# Mutating a nanobody against a Maricaulis STAS/SEC14 domain protein

The starting design was a nanobody modelled against a STAS/SEC14 domain-containing protein from Maricaulis.

Target sequence: MNFSIDFEAENGLCVYRISGKLAPDELLSVFAMARIQPGWSDDYDFLTILDHVSLSDIRADSVTRMMDTMRENDDARPSHKRRAAIVCNDPFSKATLTYWELASRNRLTTEERVFQHETQARAWLAAARTMSNAAN

Starting nanobody: QVQLQESGGGLVQAGGSLRLSCAASGSTSRIVYMGWYRQAPGKQRELLASIWIAGITEYADSVKDRFTISRDNAKNTVYLQINSLKPEDTAVYYCNSKLFSRSGPLPEYWGQGTQVTVSS

Here is the predicted structure of the unmutated complex.
């Protein structure tokens, strides 16, 4: 697995770019690494860009265990309802990512959505953040 | 709640070696990181080596040729092999663990520390 972590403070985003074969423990490590990088903010939404990936090691029980680990704890309070966009245009990953999206509704407080194209994901994240700020 | 117990410290002559151990117990299911730090008198605590749950390791430049972090896959135990010890390596060595969180700071726990004293 290859990865990068970038912060776009102007857009309020933590951006992951990931390629290769994905394993649950490697993903959890990457997500945790972001939290200790300079420039991290608890108010960032998430943009995960999957490029040339294999999800064959991510089974239904792995999704559940990952989500139990990823569950927001009571001590963290972002200023808005947090959102996570996942970009993947690989048709072989669609079933796994659809399951992720559905399973998240009962396990995560973050709204999780899957998109084929980065521009769609970024538009959704920008629109949702603008609506959240206006409601304050 | 996580408890960390260090062992393996002591007095050693310059050029010697020690193997430090850190065993984690309690609610360890969310541990994603374990690391070794040290603090010499009058100095700030410094990161020496770390290992993530995926096996990714990181080292401070000052020690990367002499220190090796490893993990027992069957246990929540990490080791620090410290070789070619110098008097300036004299410090209290601390184990640290970090638990996964998607929001807020990563919860972390510290051991009590183990003294390493290097005589010339």
């Amino acid at each position: 697995m290859n990865f990068s972590i970038d912060f776009e403070a102007e857009n309020g985003l933590c951006v992951y770019r990931i390629s290769g074969k994905l394993a649950p423990d490697e993903l959890l490590s990457v997500f945790a690494m972001a939290r200790i990088q300079p420039g991290w903010s608890d108010d960032y939404d998430f943009l995960t860009i999957l490029d040339h990936v294999s999800l064959s090691d991510i089974r239904a029980d792995s999704v559940t265990r990952m989500m139990d680990t990823m569950r927001e704890n009571d001590d963290a309070r972002p200023s808005h309802k947090r959102r996570a966009a996942i970009v993947c245009n690989d048709p072989f990953s669609k079933a796994t990512l659809t399951y992720w999206e559905l399973a998240s509704r009962n396990r995560l407080t973050t709204e999780e959505r899957v998109f084929q194209h980065e521009t769609q994901a970024r538009a959704w994240l920008a629109a949702a953040r603008t609506m959240s700020n206006a409601a304050n | 709640q996580v408890q960390l117990q260090e062992s393996g410290g002591g007095l050693v002559q310059a050029g010697g070696s020690l193997r430090l151990s850190c065993a984690a117990s309690g609610s360890t299911s969310r541990i994603v990181y374990m690391g070794w730090y040290r603090q010499a008198p009058g100095k700030q605590r410094e990161l020496l080596a770390s290992i993530w749950i995926a096996g990714i390791t990181e080292y401070a430049d000052s020690v990367k040729d002499r220190f090796t972090i490893s993990r027992d896959n069957a246990k929540n135990t990490v080791y620090l092999q410290i070789n070619s010890l110098k008097p300036e390596d004299t410090a209290v060595y601390y184990c640290n663990s970090k638990l996964f969180s998607r929001s807020g700071p990563l919860p972390e726990y510290w051991g009590q520390g183990t003294q390493v004293t290097v005589s010339s």

Every structure and binding effect described here was computed, not measured. Residues are numbered sequentially along each chain, without an antibody scheme.

The nanobody's CDR2 loop lay along a target helix running from Asp25 to Ile36, which CDR1 also touched through Val32. In CDR3, Phe100 sat between that helix and the target's Thr69 and Met70, while Arg102 reached the target's strand residues Phe46 and Glu112. Each mutant was built from and compared with the incumbent, the best design up to that point.

## 1. Trp52Glu, Gly104Glu and Leu106Glu

Together, Trp52Glu, Gly104Glu and Leu106Glu were predicted to weaken binding greatly. Trp52 in CDR2 had covered target Ser29, Ala32, Met33 and Ile36, while Gly104 and Leu106 in CDR3 both met target Arg35. The mutant could not be placed reliably. Putting charge against a partly nonpolar helix face was a plausible cause, though no single mutation could be blamed.

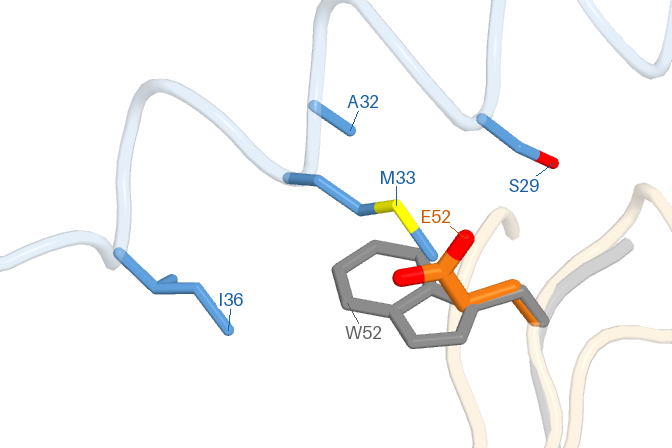
Trp52Glu overlaid on the incumbent's pose, with the old side chain gray, the new one orange, and target Ser29, Ala32, Met33 and Ile36 blue. Only one of the repeated predictions is pictured each time, with dashes for its possible hydrogen bonds; the discussion ignores those that don't recur across predictions.

## 2. Ser103Asp

Ser103Asp in CDR3 was predicted to be neutral. The serine had hydrogen-bonded to target Glu72 and Arg82, whereas aspartate formed a salt bridge with Arg82 and let go of Glu72. Gain and loss apparently cancelled, and the incumbent stayed.

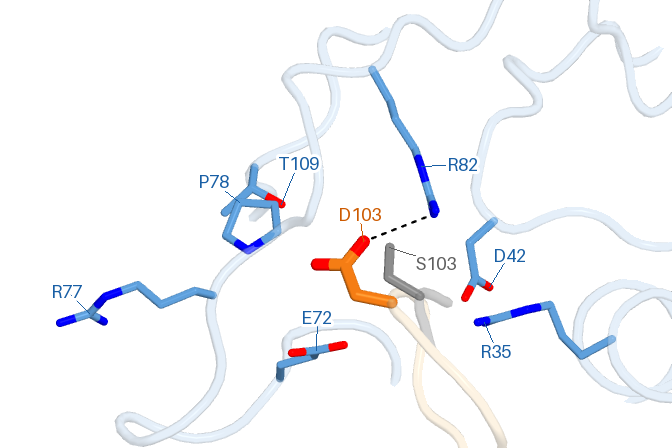
Ser103Asp among target residues including Glu72 and Arg82.

## 3. Ala54Phe

With Ala54Phe in CDR2, the modelled interface deteriorated sharply. Alanine had rested against target Glu26, its backbone hydrogen-bonded to target Ser29. No dependable arrangement emerged for the mutant, perhaps because a ring could not fit so close to the helix.

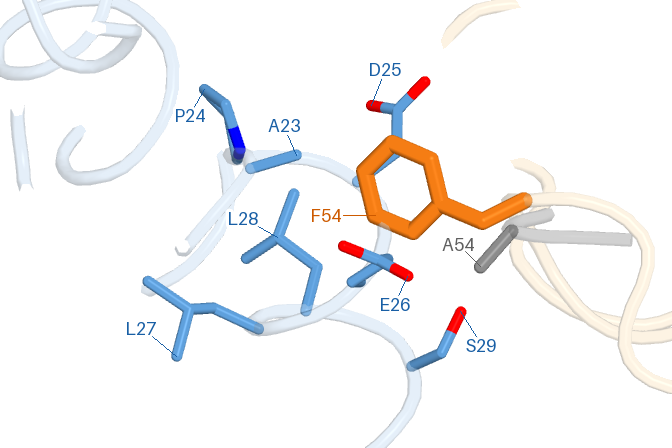
Ala54Phe overlaid on the incumbent's pose, near target Asp25, Glu26 and Ser29.

## 4. Ser101Arg, Ser103Gly and Leu106Asn

The CDR3 combination of Ser101Arg, Ser103Gly and Leu106Asn was expected to hurt badly. Ser101 and Leu106 had both contacted target Arg35, and Ser103 had bonded to target Glu72 and Arg82. The mutant's placement was uncertain. Charge repulsion, a looser loop and lost nonpolar contact could each have contributed.

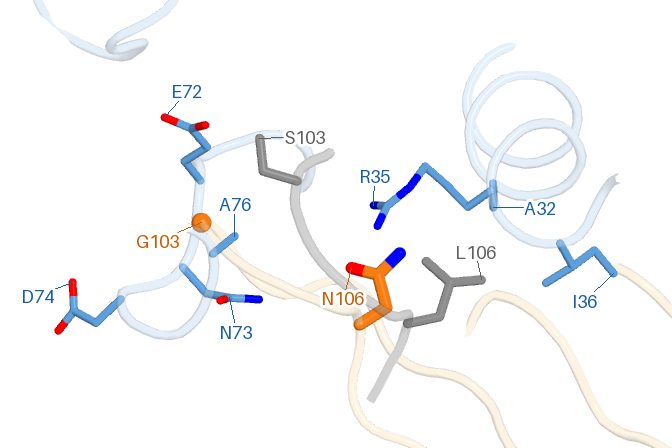
Ser103Gly and Leu106Asn overlaid on the incumbent's pose, near target Ala32, Arg35 and Glu72.

## 5. Val32Leu

Val32Leu in CDR1 was predicted to be deleterious. Valine had touched the target's Ala32, and with leucine the complex was no longer well defined. Both side chains are nonpolar, so the extra length or different branching was the likelier problem.

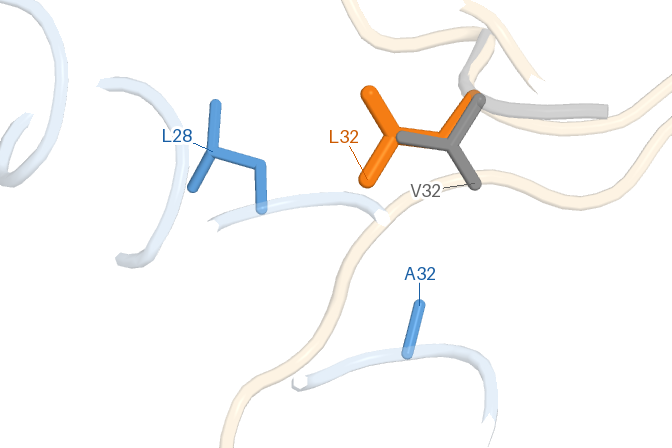
Val32Leu beside target Leu28 and Ala32.

## 6. Gly104Ile

Gly104Ile was predicted to weaken binding severely. The glycine backbone had hydrogen-bonded to target Arg35 and Asp42, and the mutant found no convincing fit. Glycine allows backbone angles that a bulky, branched residue resists, and this part of CDR3 may have needed them.

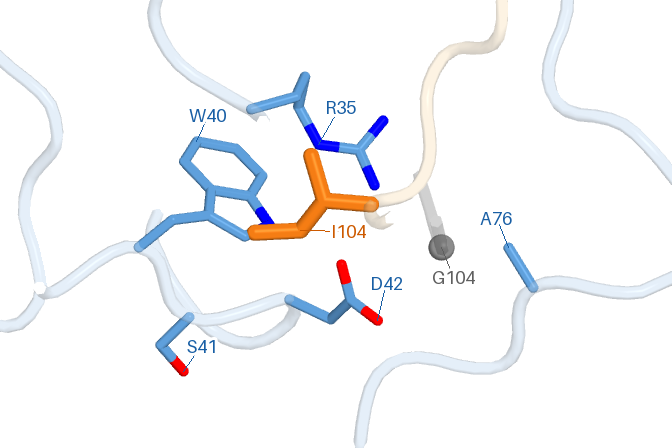
Gly104Ile overlaid on the incumbent's pose, near target Arg35, Trp40 and Asp42.

## 7. Leu106Ser

The modelled interface deteriorated greatly with Leu106Ser. Leucine had lain against target Ala32 and Arg35. A short, polar serine probably could not cover that patch, although the mutant's model was too uncertain to show it.

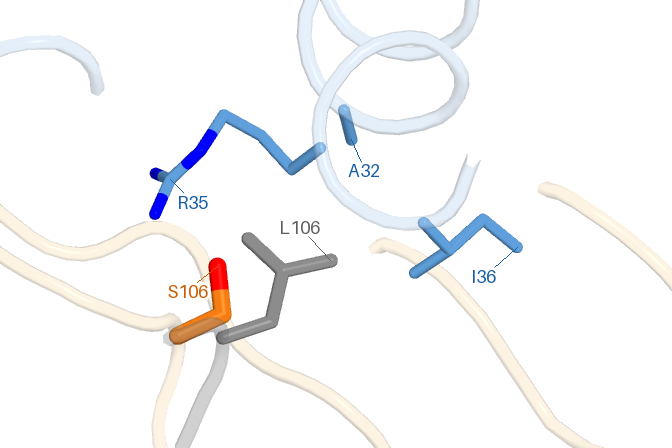
Leu106Ser overlaid on the incumbent's pose, near target Ala32, Arg35 and Ile36.

## 8. Phe100Lys

Phe100Lys was predicted to be strongly deleterious. The ring had occupied a largely hydrophobic pocket formed by target Leu28, Phe31, Ala32, Thr69 and Met70. The mutant had no trustworthy placement, consistent with the cost of burying a charge there.

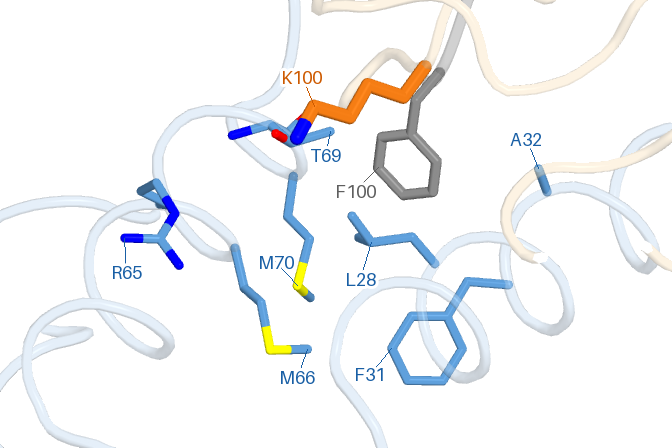
Phe100Lys overlaid on the incumbent's pose, among target Leu28, Phe31, Ala32, Thr69 and Met70.

## 9. Ser101Gly

Ser101Gly was expected to hurt. Serine had bonded to target Arg35 through its backbone, which glycine could also do in principle, so that contact did not explain the result. Added flexibility in CDR3 may have been why the complex became uncertain.

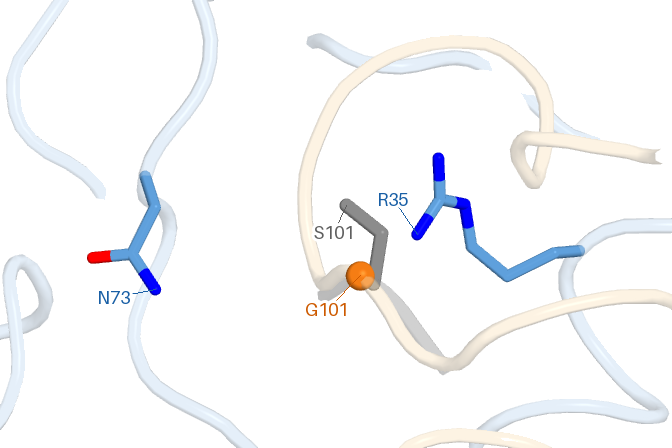
Ser101Gly beside target Arg35 and Asn73.

## 10. Ile53Asn, Ala54Met and Arg102Asp

Combining Ile53Asn, Ala54Met and Arg102Asp was predicted to weaken binding by a wide margin. Ile53 and Ala54 had touched target Asp25 and Glu26, and Arg102 had formed a salt bridge with target Glu112. Aspartate could have turned that attraction into repulsion, but with simultaneous mutations and no reliable structure, the cause stayed open.

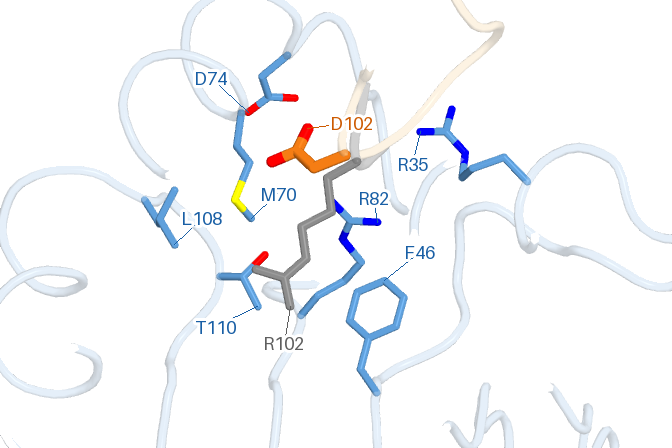
Arg102Asp with target residues including Phe46, Met70, Arg82 and Thr110.

## 11. Ala54Ile

Ala54Ile was expected to hurt severely. Alanine's fit against target Glu26 and Ser29 gave way to a poorly defined complex. As with phenylalanine, the result suggested little room at this position. The starting design remained the incumbent.

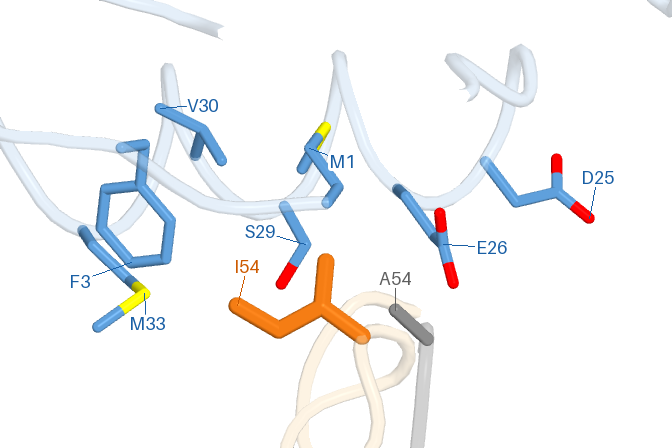
Ala54Ile with target residues including Asp25, Glu26 and Ser29.

## 12. Arg30His

Arg30His in CDR1 was predicted to strengthen binding. Arginine had only grazed target Thr69, Arg71 and Asn73. Histidine hydrogen-bonded to Thr69 and settled against both it and target Glu72, so a compact polar ring seemed to suit this helix better than a long, flexible chain. The mutant became the incumbent.

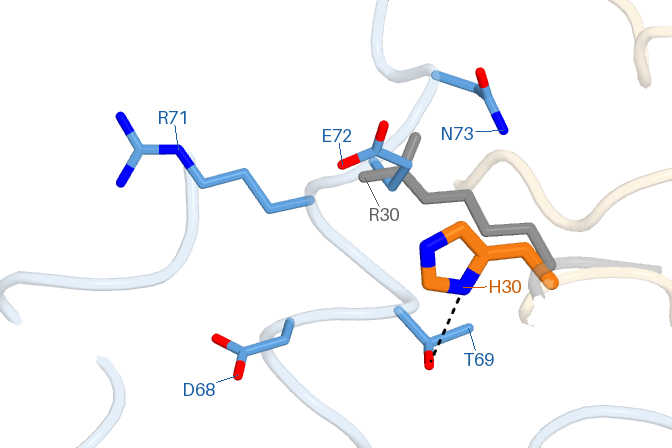
Arg30His near target Thr69, Arg71, Glu72 and Asn73.

## 13. Arg102Tyr

With Arg102Tyr, the modelled interface improved. In the incumbent, arginine had lain against target Phe46 and Met70, with a hydrogen bond to Thr110 and a salt bridge to Glu112. Tyrosine contacted the same residues, now reaching Glu112 by a hydrogen bond, and added contact with target Phe31 and a backbone bond to target Arg35.

Nearby, the nanobody's Ser103 gained contact with target Phe46, and its Gly104 bonded to target Asp74. A ring with a polar tip apparently suited this hydrophobic site and its acidic partner. Tyr102 was carried forward with His30.

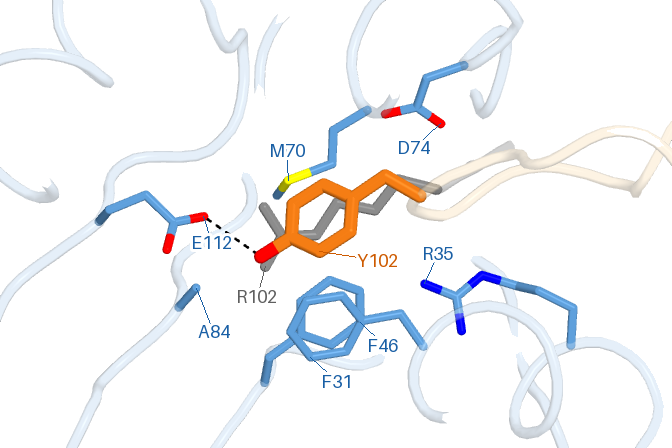
Arg102Tyr among target Phe31, Arg35, Phe46, Met70 and Glu112.

## 14. His30Arg, Phe100Ile and Tyr102Phe

His30Arg, Phe100Ile and Tyr102Phe were jointly predicted to be highly deleterious. The nanobody shifted, with Arg30 bonding to target Asn73 instead of Thr69. Ile100 touched only Asn73, while Phe102 moved into the pocket that Phe100 had filled and made no bond to target Glu112.

The nanobody's Val32, Ile53 and Ala54 also lost contacts along the helix. The original pair of rings may have held CDR3 in register, but the individual effects could not be separated.

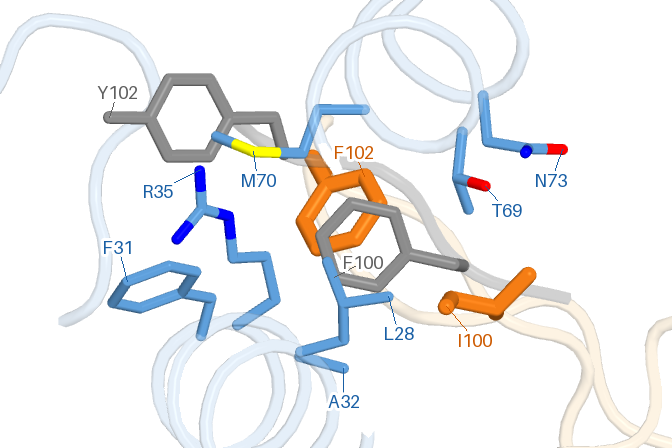
Tyr102Phe and Phe100Ile with target Leu28, Phe31, Met70 and Asn73.

## 15. Trp52Phe, Ser103Thr and Leu106Met

Trp52Phe, Ser103Thr and Leu106Met were jointly predicted to be beneficial. Phe52 covered the same helix residues as tryptophan, and Met106 kept leucine's contacts with target Ala32 and Arg35. Thr103 preserved serine's hydrogen bonds to target Asp74 and also nestled against that residue.

Elsewhere, the nanobody's Val32, Tyr33 and Ala54 gained contacts with target Leu28, Ile36 and Asp25, respectively. These conservative changes may have let it sit more snugly on the helix, though none could be credited alone. All three entered the incumbent.

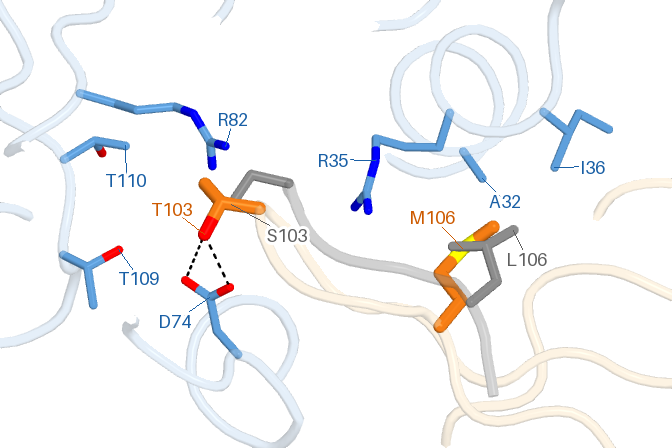
Ser103Thr and Leu106Met with target Ala32, Arg35, Asp74 and Arg82.

## 16. Tyr102Leu

Tyr102Leu was predicted to weaken binding. Leucine still touched target Met70 and Thr110, and added contacts with Asp74 and Leu108 and a backbone bond to Met70. However, it lost target Phe31, Phe46 and Glu112, and the nanobody's Val32 parted from target Leu28. Nonpolar bulk alone seemed unable to replace the ring and hydroxyl, and Tyr102 stayed.

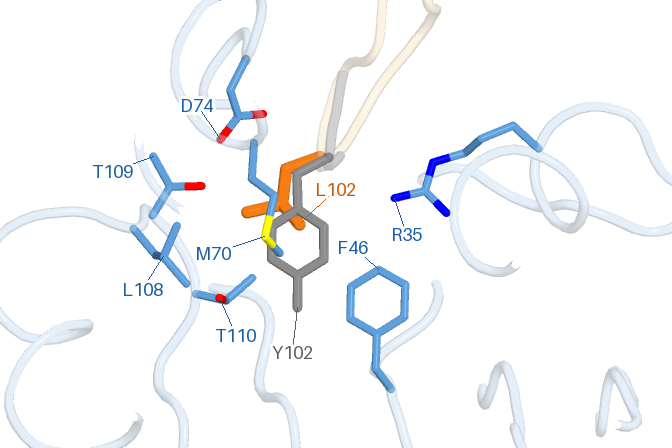
Tyr102Leu with target Phe46, Met70, Asp74, Leu108 and Thr110.

## 17. Ala54Lys, Phe100Val and Ser101Gln

With Ala54Lys, Phe100Val and Ser101Gln, the modelled interface deteriorated drastically. Ala54 had sat against target Asp25 and Glu26, Phe100 had filled its pocket, and Ser101 had bonded to target Arg35 and Asn73. No credible complex emerged. Crowding at position 54 and an underfilled pocket were plausible causes, but neither was isolated.

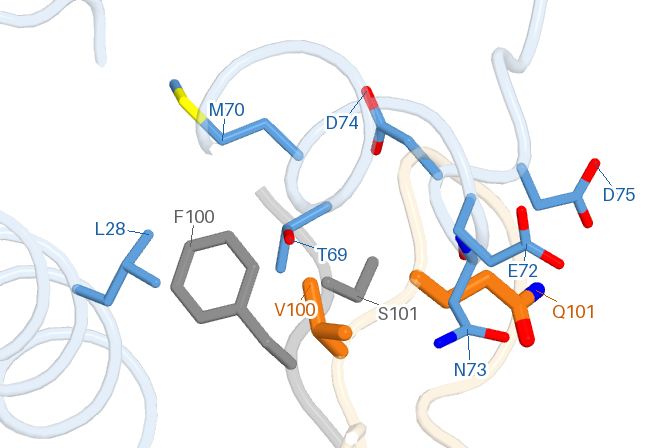
Phe100Val and Ser101Gln overlaid on the incumbent's pose, near target Leu28, Thr69, Met70 and Asn73.

## The final design and what the target wants

The best design was mutant 15, carrying Arg30His, Trp52Phe, Arg102Tyr, Ser103Thr and Leu106Met. Its interface was modelled with confidence, and it was predicted to be a large improvement on the start.

Final nanobody: QVQLQESGGGLVQAGGSLRLSCAASGSTSHIVYMGWYRQAPGKQRELLASIFIAGITEYADSVKDRFTISRDNAKNTVYLQINSLKPEDTAVYYCNSKLFSYTGPMPEYWGQGTQVTVSS

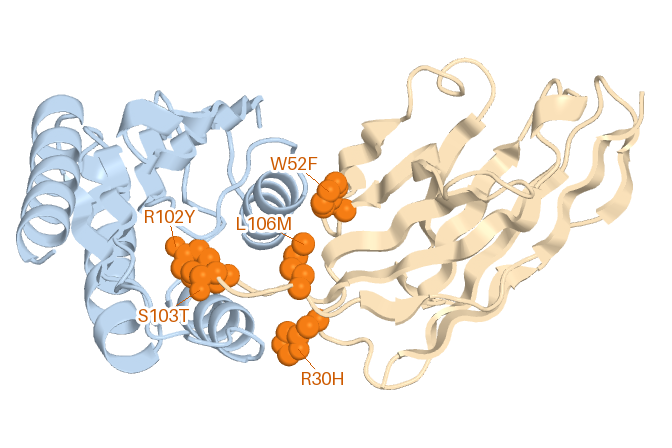
The final complex, with the target pale blue, the nanobody pale orange and the side chains that differ from the start as orange spheres.

The predictions favored an interface built around aromatic residues in CDR3: Phe100 in the pocket lined by target Leu28, Phe31 and Met70, and Tyr102 against target Phe46 with a hydrogen bond to Glu112. Around them, they favored serine at 101, a small polar residue at 103 and glycine at 104.

Along the target's Asp25 to Ile36 helix, the models preferred nonpolar nanobody side chains of matching size: valine at 32, an aromatic ring at 52, alanine at 54, and leucine or methionine at 106. Histidine at 30 added a polar contact with target Thr69.

The predictions argued against bulk at nanobody positions 54 and 104, leucine at 32 or 102, glycine at 101, a charge in place of Phe100, and a small polar residue at 106.